# Fitting a minibinder to a helix-turn-helix protein

A surface that mixes exposed leucines with polar and charged groups poses a double problem: a binder must cover the hydrocarbon while replacing the hydrogen bonds that water supplied. The target here, a helix-turn-helix domain-containing protein from Streptomyces, offered such a surface. All structures and binding effects below are computed predictions, not measurements.

Target sequence: MMSTEETLRLTVAALMQLTRERQPDVAAAIGLTQPQLSRRQSGKSAWTLTDCDRLAAHWGMPTLDLLAGPTHAAGCLPAARRPTTGTQTAMPLAPPAPAPPAPPTAPPAPAE

Starting binder: SREERKREVIREFKKEFEDLRELLYSLFESDIEENGGSPEKRRRVYRLLEEWMRRNWKKVLEKIA

Backbone model:
Amino acid sequence: MMSTEETLRLTVAALMQLTRERQPDVAAAIGLTQPQLSRRQSGKSAWTLTDCDRLAAHWGMPTLDLLAGPTHAAGCLPAARRPTTGTQTAMPLAPPAPAPPAPPTAPPAPAE
Amino acid sequence: SREERKREVIREFKKEFEDLRELLYSLFESDIEENGGSPEKRRRVYRLLEEWMRRNWKKVLEKIA
């Protein structure tokens, strides 16, 4: 049975994988040492509200979206934070990029 | 019935709010233990709960109208 702390740990792991960040990278971004972050992710210490606000800022989403679970948070991750190198397959024949995608204006309707 | 649907929508809204509140209190309590308390941290929790309510209460009203 998953606890709320476990849900947050899953979210952090998912976002790190999507952005290809390692624990030292995320720790530095939010003002922790790597061992401090490791202990949070292994369940040996708890995430704090201050940590959550800093994680949300680091990944460019509101704190409520970070806390809404890994699937929702992954969908809120800005496209600029996703890596593109692993999917490049063709030499560019593409025209110049059109206007950038619109940022999310408001969260979508909640789940039914 | 229409009344049963209204009660179900309200119950789901309350459950989602209660789950968020429990998570926020847990994060707040951990923050106090790790970093000390402050009035600013307590206000942060209330503002997050208020923001969630603003995002979601109109949708509930539309469903029960």
């Amino acid at each position: 049975m998953m606890s709320t702390e476990e849900t947050l740990r899953l979210t952090v792991a998912a976002l790190m994988q999507l952005t290809r960040e390692r624990q030292p990278d995320v720790a530095a971004a939010i003002g922790l040492t790597q061992p401090q972050l490791s202990r949070r992710q292994s369940g040996k210490s708890a995430w704090t509200l201050t940590d959550c606000d800093r994680l949300a800022a680091h990944w460019g989403m509101p704190t409520l979206d970070l806390l809404a679970g890994p699937t929702h948070a992954a969908g809120c991750l800005p496209a600029a934070r996703r890596p593109t190198t692993g999917t490049q397959t063709a030499m560019p024949l593409a025209p110049p990029a059109p206007a950038p995608p619109a940022p999310p204006t408001a969260p979508p309707a909640p789940a039914e | 019935s229409r009344e049963e649907r209204k009660r179900e929508v309200i119950r789901e809204f309350k459950k989602e709010f209660e789950d968020l509140r429990e998570l926020l209190y847990s994060l707040f309590e951990s923050d106090i233990e790790e970093n000390g308390g402050s009035p600013e941290k307590r206000r942060r929790v209330y503002r997050l709960l208020e923001e969630w309510m603003r995002r979601n209460w109109k949708k509930v009203l539309e469903k029960i109208a």

The 65-residue binder faced the target with two helices. Each mutant was compared with the parent, the best design up to that point. Residues belong to the binder unless assigned to the target.

## Mutant 1

E16R/L20Y/L24I/R55Q altered a noncontacting glutamate, the marginal L24, and L20 and R55, which both lay against target L64. R55 also paired with target D65.

The mutant ranked worse. Y20 additionally reached target L67, but neutral Q55 lost the salt bridge, and in the shifted pose R44 and L48 shed packing contacts. These losses probably outweighed the gain.

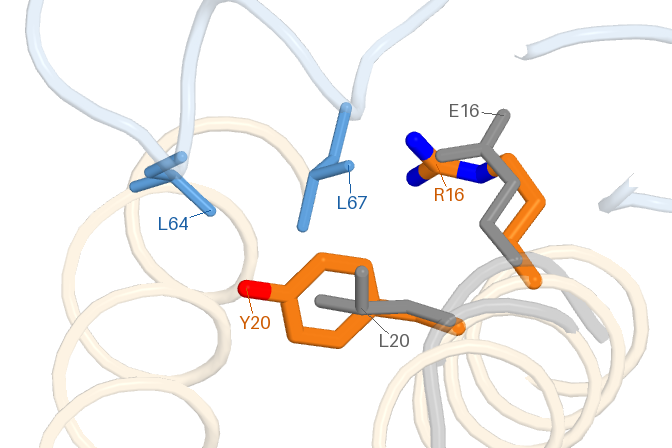
L20Y and E16R near target L64 and L67, with the parent overlaid on the mutant's pose; old side chains are gray, new ones orange and target residues blue. The close-ups each come from a single predicted structure, whose polar contacts are dashed; the description keeps to bonds found in a majority of the models.

## Mutant 2

L24H/L27F/S30P/R44E involved both helices. L27 nestled among target W47, T48, L49, C52 and L67, while S30 touched target T48. R44 contacted target L49, D53 and T63; L24 made only glancing contact.

The combination was predicted to be very damaging, and no reliable complex emerged. Proline could have disrupted helix 1, while E44 would face an aspartate of like charge.

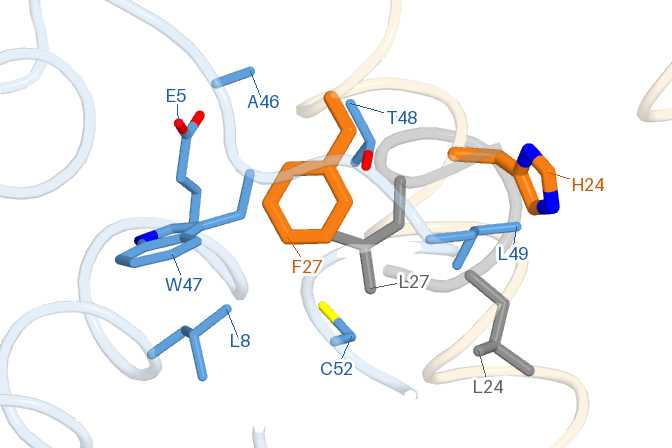
L27F and L24H near target W47, T48, L49 and C52.

## Mutant 3

In L23M/F28W/D31Y/R55N, the outgoing D31 hydrogen-bonded to target T50 and the backbone of target L49 and T50. L23 touched target T4 and L67, F28 grazed target L49, and R55 paired with target D65.

This mutant ranked far worse, with no dependable pose. A bulky tyrosine seemed unlikely to reproduce the bonds of a compact carboxylate.

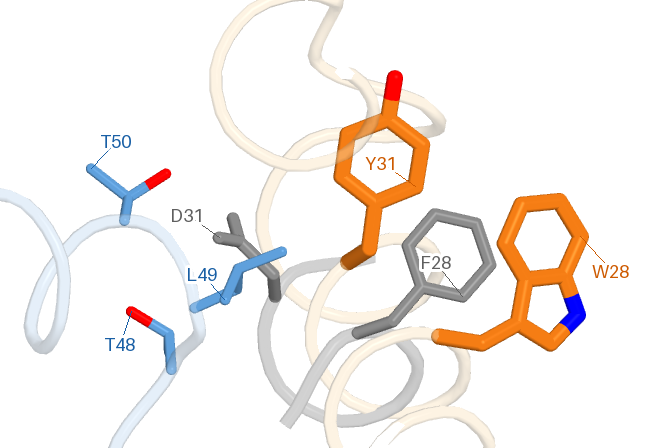
D31Y and F28W, superimposed on the parent's pose, with target T48, L49 and T50.

## Mutant 4

E16M/D31V/E34P/K59R replaced two noncontacting residues, along with D31 and E34, the salt-bridge partner of target R40.

Predicted binding was much worse, and the binder's placement became uncertain. Valine's side chain cannot hydrogen-bond, and proline would remove a charge while straining the helix.

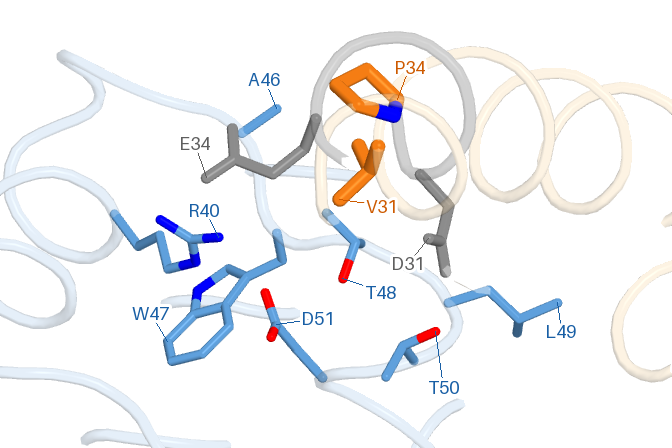
D31V and E34P, overlaid on the parent's pose, near target R40 and T48 to T50.

## Mutant 5

K14R/D19A/S30A/K41L acted around the interface's edge. K14 and D19 had no steady partners, S30 touched target T48, and K41 brushed target L49 and T50.

The mutant outperformed the parent in silico and replaced it. L41 settled against target L49, A30 retained target T48, and A19 grazed the target's N-terminus. The pose shifted, costing D31 its packing against target L49 but not its hydrogen bonds. Leucine covering leucine, and alanine's preference for helices, may both have contributed.

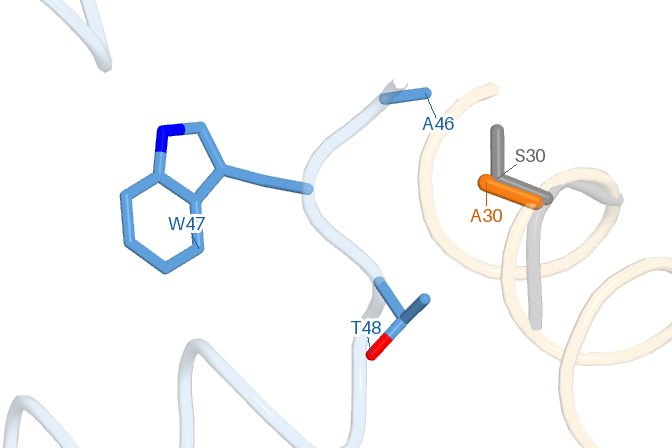
S30A beside target A46, W47 and T48, with the previous parent overlaid on the new pose.

## Mutant 6

L24F/R42L/R44E/L48V removed two arginines, R42 and R44, paired with target E112 and D53 respectively. L48 lay against target T63 and L64, while L24 remained peripheral.

These replacements were predicted to be very harmful and gave no credible pose. The charge reversal at 44 was again suspect, although shortening L48 could also have loosened the packing.

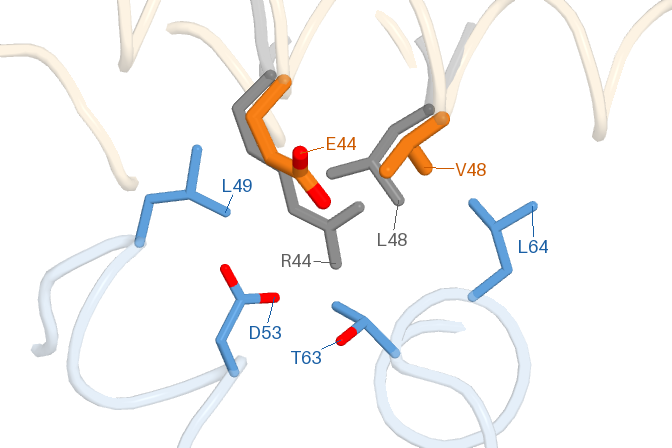
R44E and L48V, placed in the parent's pose, with target L49, D53, T63 and L64.

## Mutant 7

L27N/D31S/L41F/E51I changed L27 and D31, both engaging the target's T48 and L49, plus L41 on target L49 and E51 on target L64.

The mutant ranked far worse and could not be positioned reliably. Asparagine would put a polar amide in largely hydrophobic surroundings, and serine was probably too short to substitute for aspartate.

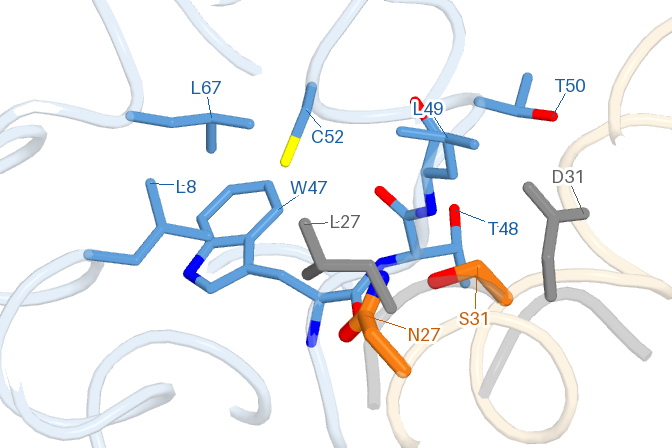
L27N and D31S, superimposed on the parent's pose, near target W47 to T50, C52 and L67.

## Mutant 8

L27R/D31G/R44G/R55W again changed L27 and D31, this time with the arginines that paired with target D53 and D65.

It underperformed severely in silico, yielding no trustworthy complex. R27 would bring charge into a nonpolar niche, and the glycines would remove polar contacts while likely destabilizing both helices.

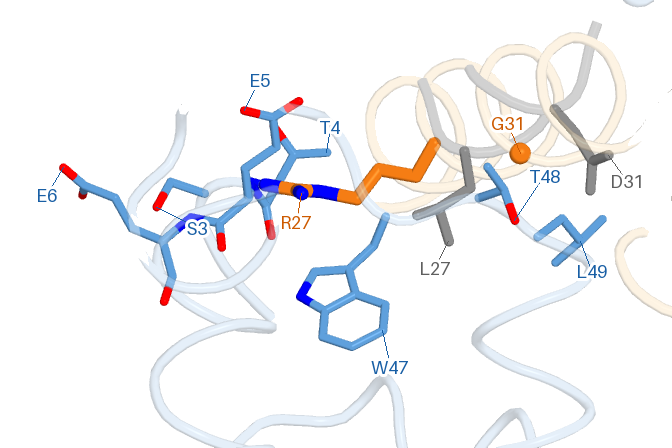
L27R and D31G, overlaid on the parent's pose, near target T4, E5 and W47 to L49.

## Mutant 9

R14L/L27N/F28L/A30I replaced the noncontacting R14, the closely packed L27, A30 beside target T48, and F28, now against target P110 and E112.

The mutant was predicted to bind far worse, with no settled pose. Since D31 remained, it was evidently insufficient alone. Polarity at 27 or crowding at 30 could have been responsible.

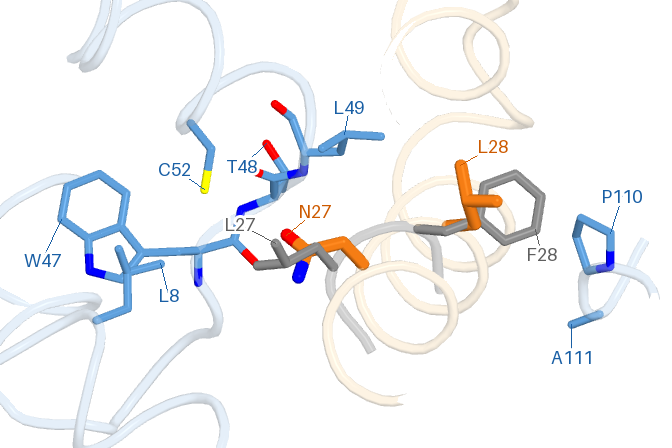
L27N and F28L, placed in the parent's pose, near target W47, L49, C52 and P110.

## Mutant 10

L27V/A30L/D31N/E34M reworked the face of helix 1 that met target W47 to T50 and R40.

The ranking fell steeply, and the pose was unresolved. Even conservative replacements might have mattered: valine has less reach than leucine, and asparagine keeps aspartate's size without its charge.

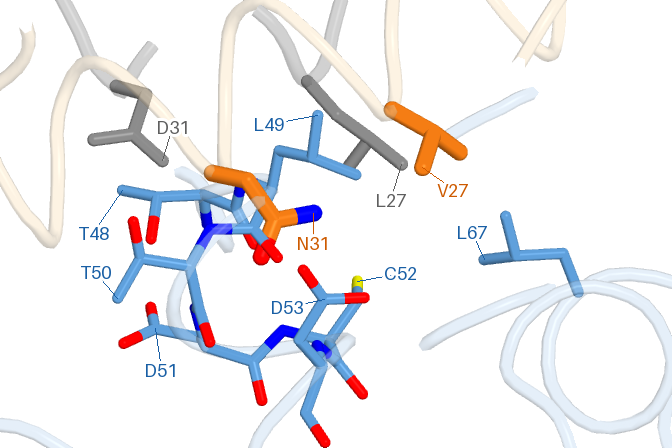
L27V and D31N, superimposed on the parent's pose, near target T48 to D53 and L67.

## Mutant 11

E16R/E18R/L20F/F28Y reversed two charges without steady target partners. It also changed L20, which touched target M1 and L64, and F28, against target P110 and E112.

This set was predicted to be advantageous and became the parent. F20 spanned target L64 and L67, and L24 gained packing on target L49 as R44 lost it. Y28 made only faint contacts, and the new arginines no steady ones. Aromatic coverage of the leucines plausibly helped, but Y20 had made the same contacts in the lower-ranked mutant 1, so they alone did not explain the gain.

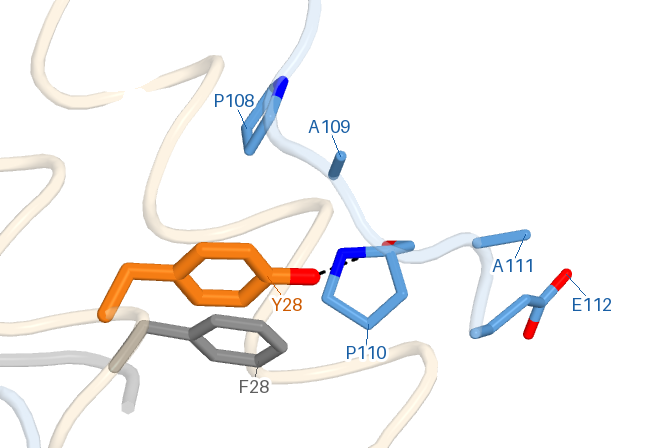
F28Y beside target P108 to E112.

## Mutant 12

F20I/A30V/D31S/E34M changed F20 on target L64 and L67, A30 on target T48, the hydrogen-bonding D31, and E34 opposite target R40.

Modeling ranked it far worse and found no convincing pose. Losing both carboxylates probably weakened the polar attachment, while isoleucine offered less covering surface.

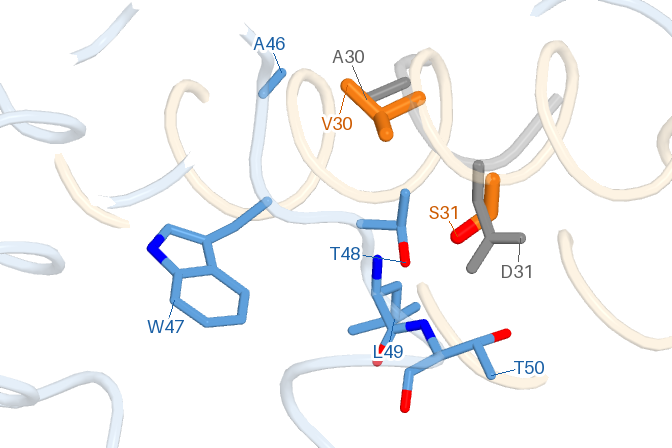
D31S and A30V, overlaid on the parent's pose, with target A46 to T50.

## Mutant 13

L24E/E29I/D31I/K58M replaced D31 along with L24, now against target L49. E29 had no steady partner, and K58 skimmed target A97.

The replacements were predicted to be severely damaging, leaving placement uncertain. They likely inverted the required chemistry, putting charge beside a leucine and hydrocarbon beside backbone hydrogen-bond partners.

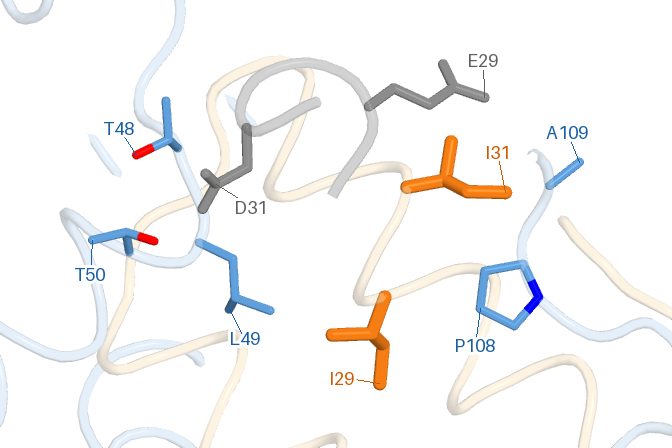
D31I and E29I, placed in the parent's pose, with target T48 to T50, P108 and A109.

## Mutant 14

F17Y/F20M/E34D/L41H altered the noncontacting F17, the salt-bridging E34, and F20 and L41, which covered target leucines.

The mutant ranked far worse. D34 still paired with target R40, but M20 lost target L64, and both H41 and L24 lacked packing on target L49. Thinner hydrophobic coverage was the likeliest cause.

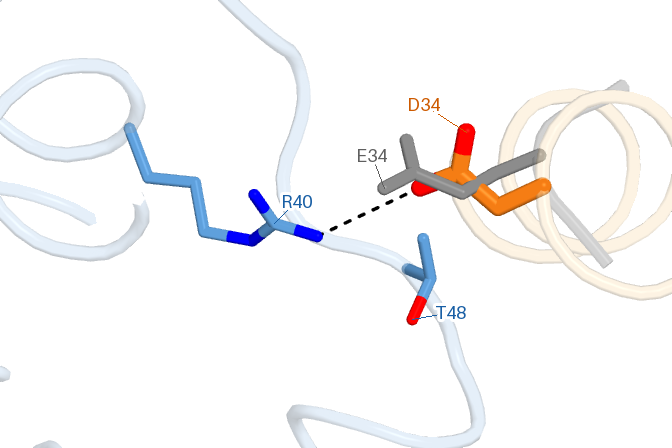
E34D with target R40 and T48, the parent overlaid on the mutant's pose.

## Mutant 15

D31E/R44M/E51Q/M53Q lengthened D31 and replaced R44, the partner of target D53 and T63. E51 touched target L64; M53 had no steady contact.

Binding was predicted to be much worse. E31 kept the hydrogen bonds and Q53 reached target P100, but M44 offered only packing and Q51 hardly touched target L64. The pose shifted, and S26 lost its hydrogen bond to target E5. Losing R44's polar bonds or accommodating a longer acid may have been costly.

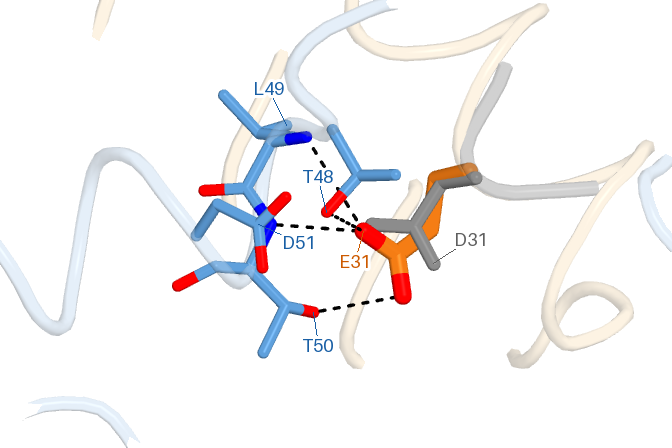
D31E with target T48 to D51.

## Mutant 16

F17L/E34I/S38D/R54Q changed two noncontacting residues, together with E34, paired with target R40, and R54, resting on target P100.

It underperformed the parent in silico. In a shifted pose, I34 touched target T48 without a salt bridge, and Q54 had no steady partner. The new packing apparently failed to compensate.

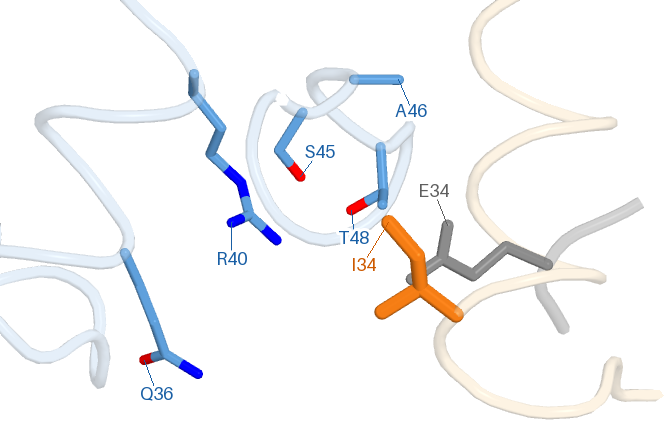
E34I near target Q36, R40 and T48.

## Mutant 17

F17W/S38N/L49I/R54E replaced R54 on target P100 and three residues without steady target contacts, including the binder's own L49.

The mutant ranked far worse, with no reliable pose. The contacts did not explain so large a decline; disturbed packing within the binder was one possibility.

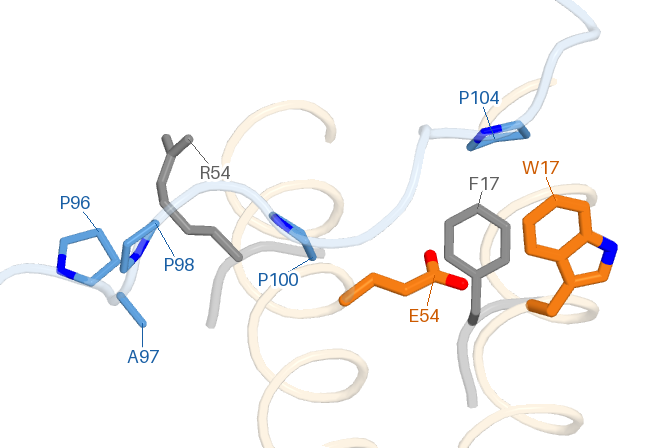
F17W and R54E, superimposed on the parent's pose, near target A97, P98 and P100.

## What the target favored

Mutant 11 was the best design, carrying K14R/E16R/E18R/D19A/L20F/F28Y/S30A/K41L. It ranked better than the start and had a confidently predicted interface.

Final binder: SREERKREVIREFRKRFRAFRELLYSLYEADIEENGGSPELRRRVYRLLEEWMRRNWKKVLEKIA

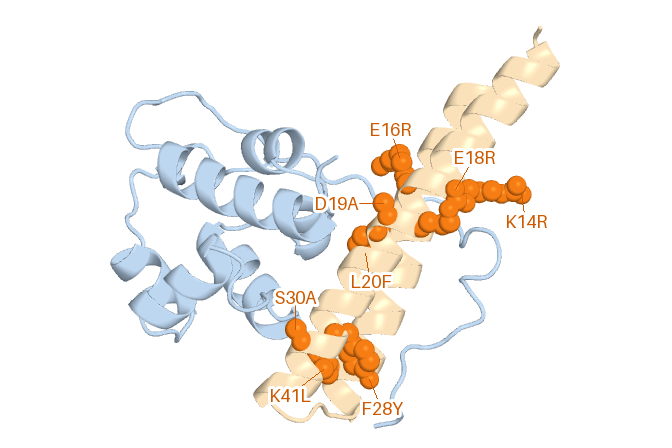
The final complex, with the target pale blue, the binder pale orange and side chains differing from the start as orange spheres.

Because replacements always came in groups, individual preferences remained inferences. The predictions favored leucine at 27, nestled among target W47, L49, C52 and L67, and aspartate at 31, bonded to the backbone of target L49 and T50. Every mutant altering either ranked far worse.

Around this pair, they favored hydrophobic coverage: F20, L23, L48 and W52 over the target's L64 and L67 patch, and L24 and L41 against target L49. Small alanine suited position 30. Complementary charges completed the interface, with E34 opposite target R40, R44 opposite target D53, and R55 opposite target D65.

The predictions argued against polar residues on the leucine patches, bulk at 30, proline or glycine within the contacting helices, and removing or reversing the paired charges.